# Side-chain swaps in a nanobody against chicken CD28

The chemical problem at this site was to match a surface that mixed opposite charges, polar groups and nonpolar side chains, largely on β-strands. The target was the Ig-like V-type domain of the T-cell-specific surface glycoprotein CD28 homolog from Gallus gallus, and the binder was a 114-residue nanobody. All structures and effects on binding described here came from computation, not experiment.

Target sequence: LLIVANRTATLVCNYTYNGTGKEFRASLHKGTDSAVEVCFISWNMTKINSNSNKEFNCRGIHDKDKVIFNLWNMSASQTDIYFCKIEAMYPPPYVYNEKSNGTVIHVRET

Starting nanobody: QVQLVESGGGLVQAGGSLRLSCAASGSIEHFKRMGWYRQAPGKQRELVAAIGIFGSTDYADSVKGRFTLSRDNAKNTVYLQMNSLKPEDTAVYYCNVDLNRDYWGQGTQVTVSS

Modelled complex:
């Protein structure tokens, strides 16, 4: 549970990978049944690409064996459970797909 | 919602070439990897070629050296250049965004005559 009073949240997503993958994508998802992708970060050895859903302010950062999602200017309507998903994207096989247990972010009214 | 439209299929003689296109309507920053699958009558759908957001490509062994996949991010389009076509390449070719297996286009028929 994260309680957010300043409209800013940081979500750290740890992962363990022991494969031959070279390109990866991590994504942050809001909700369970009709989950919305909030933002993502894709990376390889030399390049990084990160962007967010236009309804969210979010940036992903990759650091070794973790991904950090920073959210800012959050509203109370964005209170929900959030999931990290981390996937190996290249080369095949495309079988590494890990999803976190979820983190509740509660955004207080201001 | 993202829509995928395949085009460029047709009838071609063995040894000929075709270029398939897959245009996406919507934001390209949501793509993970894009690729082409094919399904011949009575066979399972198989991966032909895939391209990642950074341009890395992967090919089925049966098409290496003959097919080339490329991506135009400005047009939200991936292209499959198919050269030296063989009758065994005859199939319906489908574009797909890899993480959503329910998200398939209509497919485009490729028929290679001997």
């Amino acid at each position: 549970l994260l309680i957010v009073a300043n409209r800013t949240a940081t979500l750290v997503c740890n992962y363990t990978y022991n494969g031959t993958g070279k390109e990866f994508r991590a994504s942050l998802h809001k909700g369970t049944d009709s989950a919305v992708e909030v933002c993502f970060i894709s990376w390889n050895m030399t390049k990084i690409n990160s962007n967010s859903n236009k309804e969210f302010n979010c940036r992903g950062i990759h650091d070794k064996d973790k991904v950090i999602f920073n959210l800012w200017n959050m509203s109370a309507s964005q209170t929900d459970i959030y999931f990290c998903k981390i996937e190996a994207m290249y080369p095949p096989p495309y079988v590494y797909n890990e999803k976190s247990n979820g983190t509740v972010i509660h955004v207080r009214e201001t | 919602q993202v829509q995928l439209v395949e085009s460029g299929g047709g009838l071609v003689q063995a040894g000929g070439s075709l270029r398939l296109s897959c245009a996406a309507s919507g934001s390209i920053e949501h793509f993970k990897r894009m690729g082409w699958y094919r399904q011949a009558p009575g066979k399972q759908r198989e991966l032909v070629a895939a391209i990642g957001i950074f341009g890395s490509t992967d090919y089925a062994d049966s098409v290496k050296g003959r097919f080339t996949l490329s991506r135009d991010n400005a047009k939200n389009t991936v292209y499959l250049q198919m050269n030296s076509l063989k009758p065994e390449d005859t199939a319906v070719y489908y574009c797909n965004v890899d993480l959503n297996r329910d998200y398939w286009g209509q497919g485009t028929q490729v028929t290679v005559s001997s």

Residues were numbered sequentially along each chain, not by an antibody scheme. In the starting model, binder Lys32 in CDR1 formed a salt bridge with target Glu87, close to the like charges of target Arg25 and Lys85. The binder's neighboring Arg33 and its CDR2 loop supplied the other main contacts. Each variant was made from the running best and compared with it.

## F31Y, K32Y, A50V and F54I

What these swaps did to predicted binding was reduce it sharply, leaving no reliable pose. Binder Phe31 and Ala50 had only grazed the target, but Lys32 had supplied the salt bridge, and Phe54 had rested against target Glu23, Ser42, Trp43, Asn44, Lys47, Ile48 and Asn49. Losing the charge or reshaping that nonpolar contact could each have been costly.

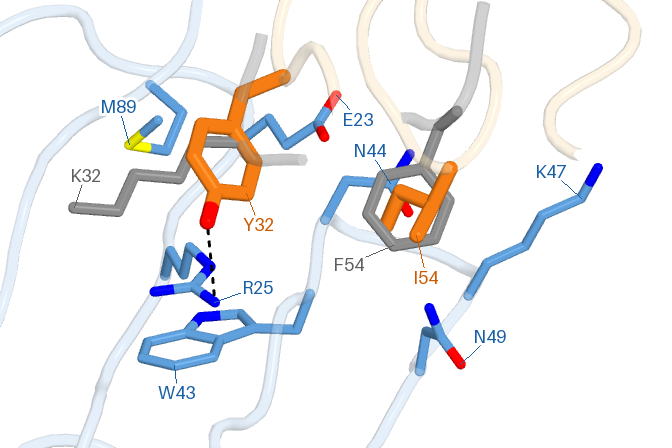
F54I and K32Y near target Glu23, Arg25, Trp43 and Met89, with old side chains gray, new ones orange and target residues blue. Each close-up shows one of several predicted models, with close polar atoms joined by dashes; the text goes by what most predictions agree on, which may be fewer bonds.

## R33F, F54H, S56L and D98V

This combination was a large loss for predicted binding, and the complex could not be modelled with confidence. Binder Arg33 had hydrogen-bonded to the backbone of target Ala88, and binder Ser56 to target Glu23. Neither replacement side chain could donate such a bond, and histidine made position 54 more polar. Asp98 in CDR3 had made no persistent contact.

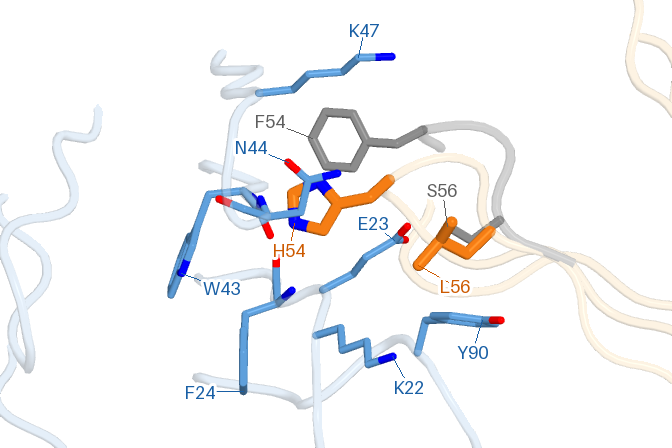
F54H and S56L laid onto the earlier design's pose, near target Glu23, Trp43, Lys47 and Tyr90.

## I53R and S56F

In the prediction, this variant looked like a long step backward, with no dependable placement. Binder Ile53 had only brushed target Glu23, Ser42 and Asn49, while Ser56 had sat between target Glu23 and Tyr90. Both replacements were larger and may have crowded CDR2.

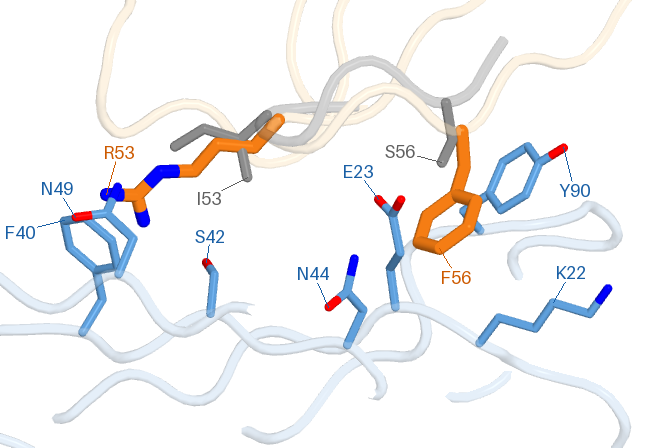
S56F and I53R laid onto the earlier design's pose, near target Glu23, Ser42, Asn49 and Tyr90.

## A50I, G52R, I53A and F54Y

For this variant, predicted affinity declined steeply and the pose became uncertain. Binder Gly52 had lain at the edge of target Glu23, where arginine offered a complementary charge but much more bulk. The accompanying swaps, including a hydroxyl added to the ring at 54, prevented assigning a cause.

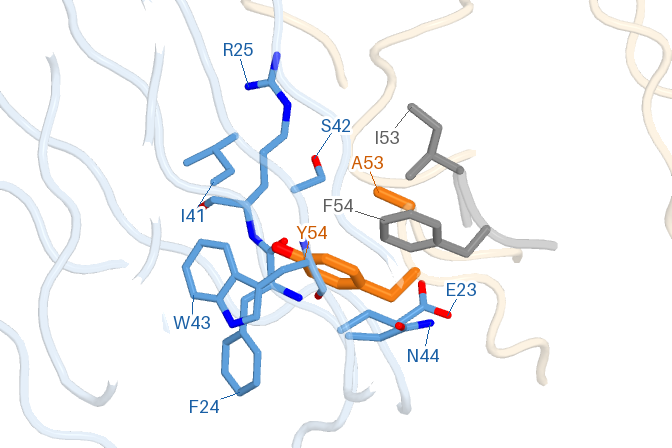
F54Y and I53A laid onto the earlier design's pose, near target Glu23, Ser42, Trp43 and Asn44.

## S56A

What S56A did to predicted binding was essentially nothing. The binder's alanine lost the hydrogen bond to target Glu23 but still lay against target Tyr90. That bond therefore appeared dispensable in this design, and the swap was not retained.

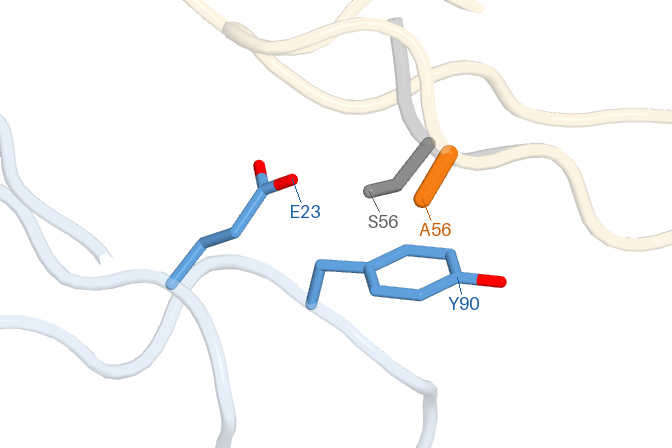
S56A beside target Glu23 and Tyr90.

## F31P and F54Y

This pair was a loss for predicted binding and gave no trustworthy pose. Binder Phe31 had made only slight contact with target Arg25, but proline could have distorted the CDR1 backbone. Alternatively, the tyrosine hydroxyl may have fitted poorly where Phe54 had packed.

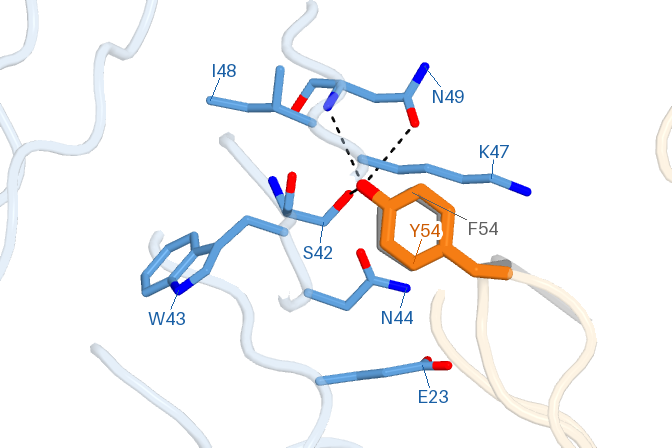
F54Y among target Glu23, Ser42, Trp43, Asn44, Lys47, Ile48 and Asn49.

## F54A

As modelled, F54A looked like a major setback, with no convincing complex. This swap isolated the binder ring that had spanned target Glu23 and the stretch from Ser42 to Asn49. A methyl group presumably covered too little of that patch, marking position 54 as an anchor.

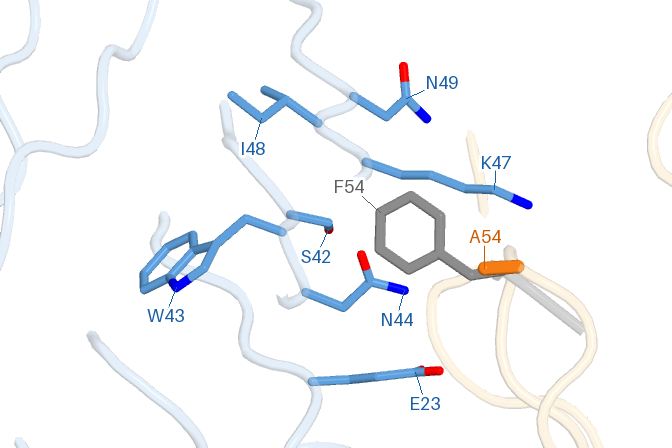
F54A laid onto the earlier design's pose, near target Glu23, Ser42, Trp43 and Lys47.

## F54S and S56Y

For this variant, computed affinity fell markedly, and again no pose was secure. Serine removed the binder's anchoring ring, which by analogy with alanine could have explained the result. Tyrosine at 56, beside target Tyr90, evidently did not compensate.

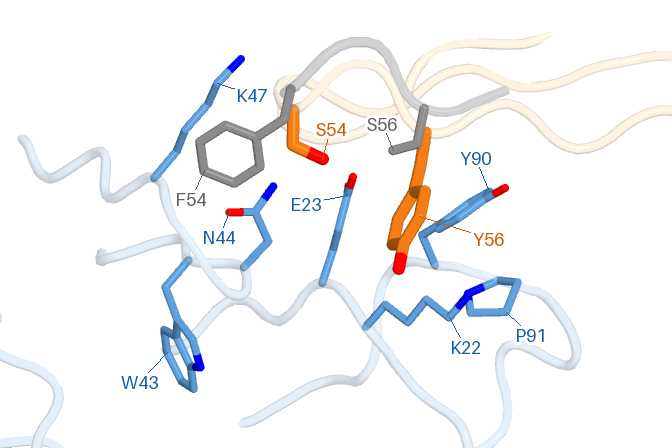
F54S and S56Y laid onto the earlier design's pose, near target Glu23, Trp43, Lys47 and Tyr90.

## H30N, R33Y, G52T and F54L

What these swaps did to predicted binding was improve it greatly, and all were carried into the new running best. The pose shifted. Binder Leu54 covered the same patch as phenylalanine and added a hydrogen bond from its backbone to target Lys47. Binder Thr52 packed against and hydrogen-bonded to target Glu23, which glycine had scarcely reached.

In CDR1, Asn30 settled against target Phe40, whereas histidine had made only glancing contacts. Tyr33 kept the packing against target Met89 and Tyr94 but bonded to the backbone of Met89 instead of Ala88. Elsewhere, binder Ile53 reached target Phe40, and binder Asp58 bonded to target Tyr94. No single swap could be credited, but position 54 evidently did not require an aromatic ring.

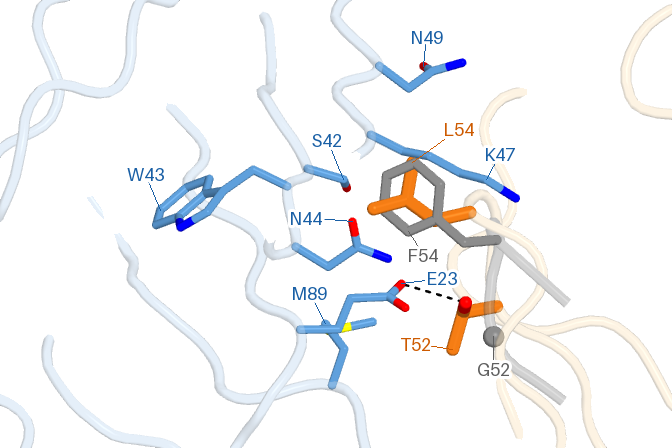
F54L and G52T near target Glu23, Ser42, Trp43, Lys47 and Met89.

## Y33R and T57V

This pair was a gain for predicted binding and became the running best. The restored binder Arg33 made the same contacts with target Met89 and Tyr94 as tyrosine had, while Val57 only skimmed target Tyr90, without the backbone hydrogen bond seen with threonine. The backbone of binder Asn30 gained a bond to target Arg25, but binder Lys32 and Leu99 lost packing against target Met89 and Tyr94, respectively. These contacts did not readily explain the gain.

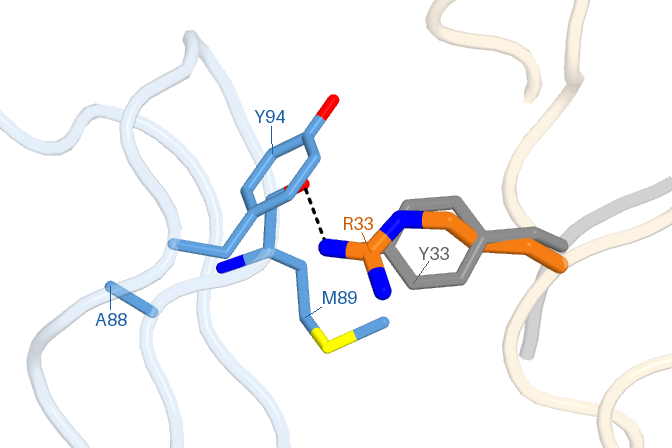
Y33R beside target Ala88, Met89 and Tyr94.

## I53G and V57I

By computation, this variant looked like a wash and was set aside. Glycine gave up binder Ile53's packing against target Phe40 and Asn49, and Leu54 also lost Asn49. Ile57 remained marginal at target Tyr90. New contacts from binder Glu29 and Asn30 around target Asn51 may have offset the losses.

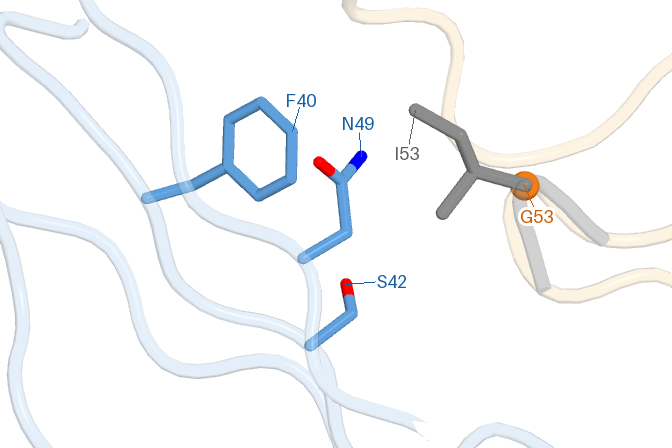
I53G near target Phe40, Ser42 and Asn49.

## T52P and S56K

For this variant, predicted affinity dropped heavily, with no credible pose. Both original binder hydroxyl side chains had hydrogen-bonded to target Glu23. Proline could not donate that bond and constrained the backbone, while lysine, despite its suitable charge, may have been too long for position 56.

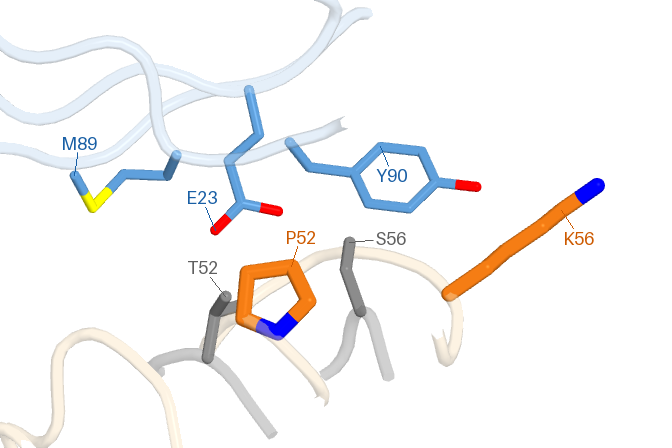
T52P and S56K laid out near target Glu23, Met89 and Tyr90.

## E29Q and L54S

What these swaps did to modelled binding was weaken it substantially, even though new hydrogen bonds formed. Binder Gln29, previously a peripheral glutamate, bonded to target Asn51, and binder Ser54 bonded to target Glu23 and Asn49. However, leucine's broad packing and its backbone bond to target Lys47 disappeared. Consistent with F54A, polar contacts seemed a poor substitute for nonpolar bulk here.

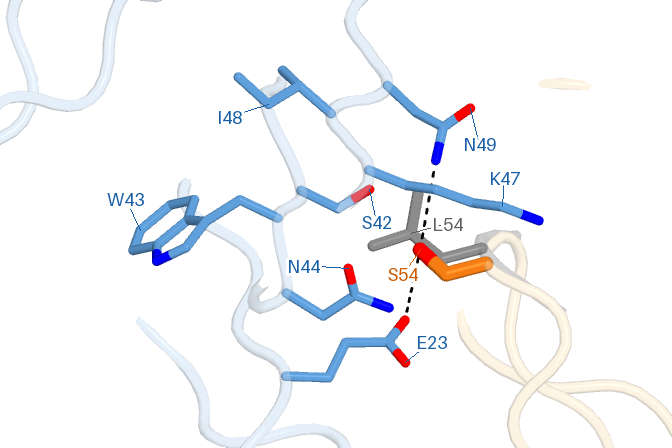
L54S among target Glu23, Ser42, Trp43, Asn44, Lys47, Ile48 and Asn49.

## I53H

I53H was binding-neutral in the prediction and was not kept. The binder's histidine still lay against target Phe40 and replaced packing on target Asn49 with a hydrogen bond. Binder Leu54 lost Asn49, while Glu29 and Asn30 gained target Asn51. Together with the glycine variant, this suggested a fairly permissive position.

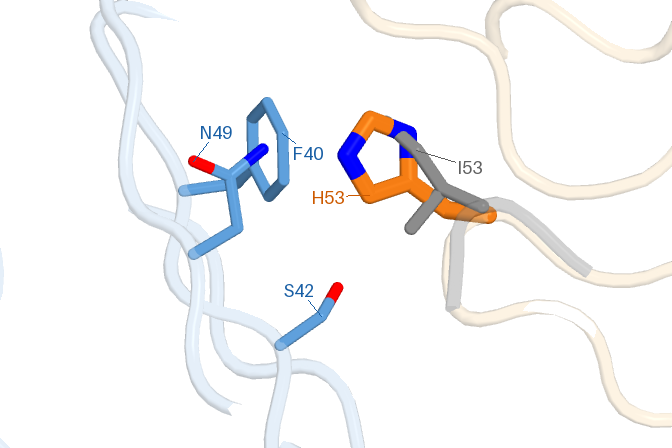
I53H near target Phe40, Ser42 and Asn49.

## E29K, I53S, S56N and V57I

This variant looked like a step backward for predicted binding. Binder Lys29 stayed peripheral, Asn56 preserved serine's contacts, and Ile57 regained the backbone bond to target Tyr90. Ser53, however, gave up packing on target Phe40 and Asn49, and Leu54 lost both its Asn49 contact and its bond to target Lys47. Since the glycine variant had tolerated similar packing losses, the missing bond was a plausible contributor.

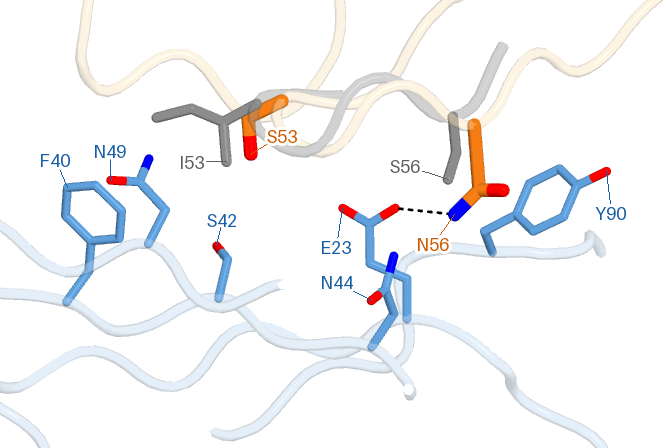
S56N and I53S near target Glu23, Phe40, Asn49 and Tyr90.

## D58Y

For the D58Y variant, predicted affinity improved, and the swap was kept. Binder Asp58 had touched target Pro92 and hydrogen-bonded to target Tyr94. Tyrosine surrendered that bond but packed against both Tyr90 and Pro92, suggesting that this ring-rich surface suited an aromatic partner better than a carboxylate. Binder framework residue Leu47 also engaged target Pro92 and Tyr94, and Lys32 regained target Met89. The gain came despite the loss of Ile53's packing and of Asn30's bond to target Arg25.

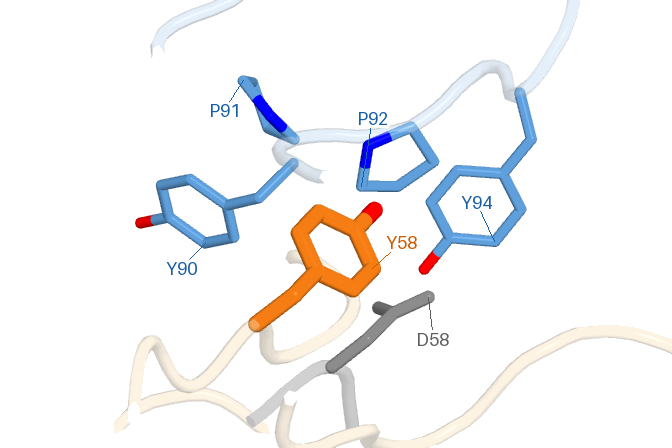
D58Y beside target Tyr90, Pro91, Pro92 and Tyr94.

## The final design and the target's preferences

The D58Y variant was the best overall, with a confidently modelled interface and far better predicted binding than the start. Its net swaps were H30N, G52T, F54L, T57V and D58Y.

Final nanobody: QVQLVESGGGLVQAGGSLRLSCAASGSIENFKRMGWYRQAPGKQRELVAAITILGSVYYADSVKGRFTLSRDNAKNTVYLQMNSLKPEDTAVYYCNVDLNRDYWGQGTQVTVSS

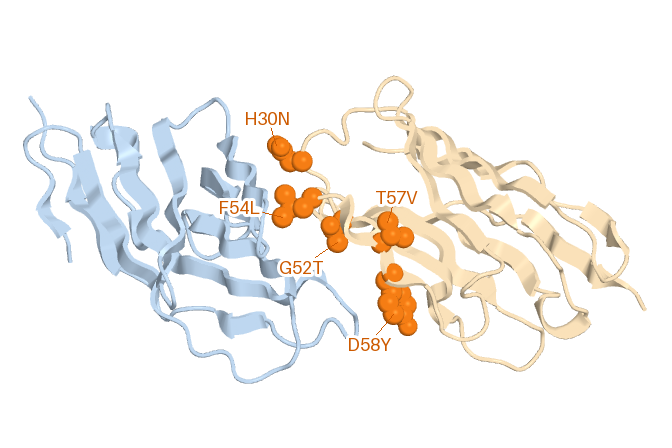
The whole final complex, with the target pale blue, the binder pale orange and side chains that differ from the start as orange spheres.

The predictions favored a substantial nonpolar side chain at binder position 54, leucine or phenylalanine, against target Glu23 and the Ser42 to Asn49 patch. They also favored tyrosine at 58 against target Tyr90 and Pro92, with binder Leu47 nearby. Small hydroxyl side chains at 52 and 56 suited target Glu23, although alanine served equally at 56 in the starting design. In CDR1, the preferred arrangement placed Asn30 at target Phe40 and Asn51, Lys32 at target Glu87, and Arg33 at target Met89 and Tyr94, though none of these was tested alone.

The clearest thing to avoid was a small residue at binder position 54, even one that added hydrogen bonds. Isoleucine, histidine or tyrosine there, arginine or proline at 52, and bulky residues at 56 appeared only in variants predicted to bind worse, but always alongside other swaps, so the case against them remained tentative.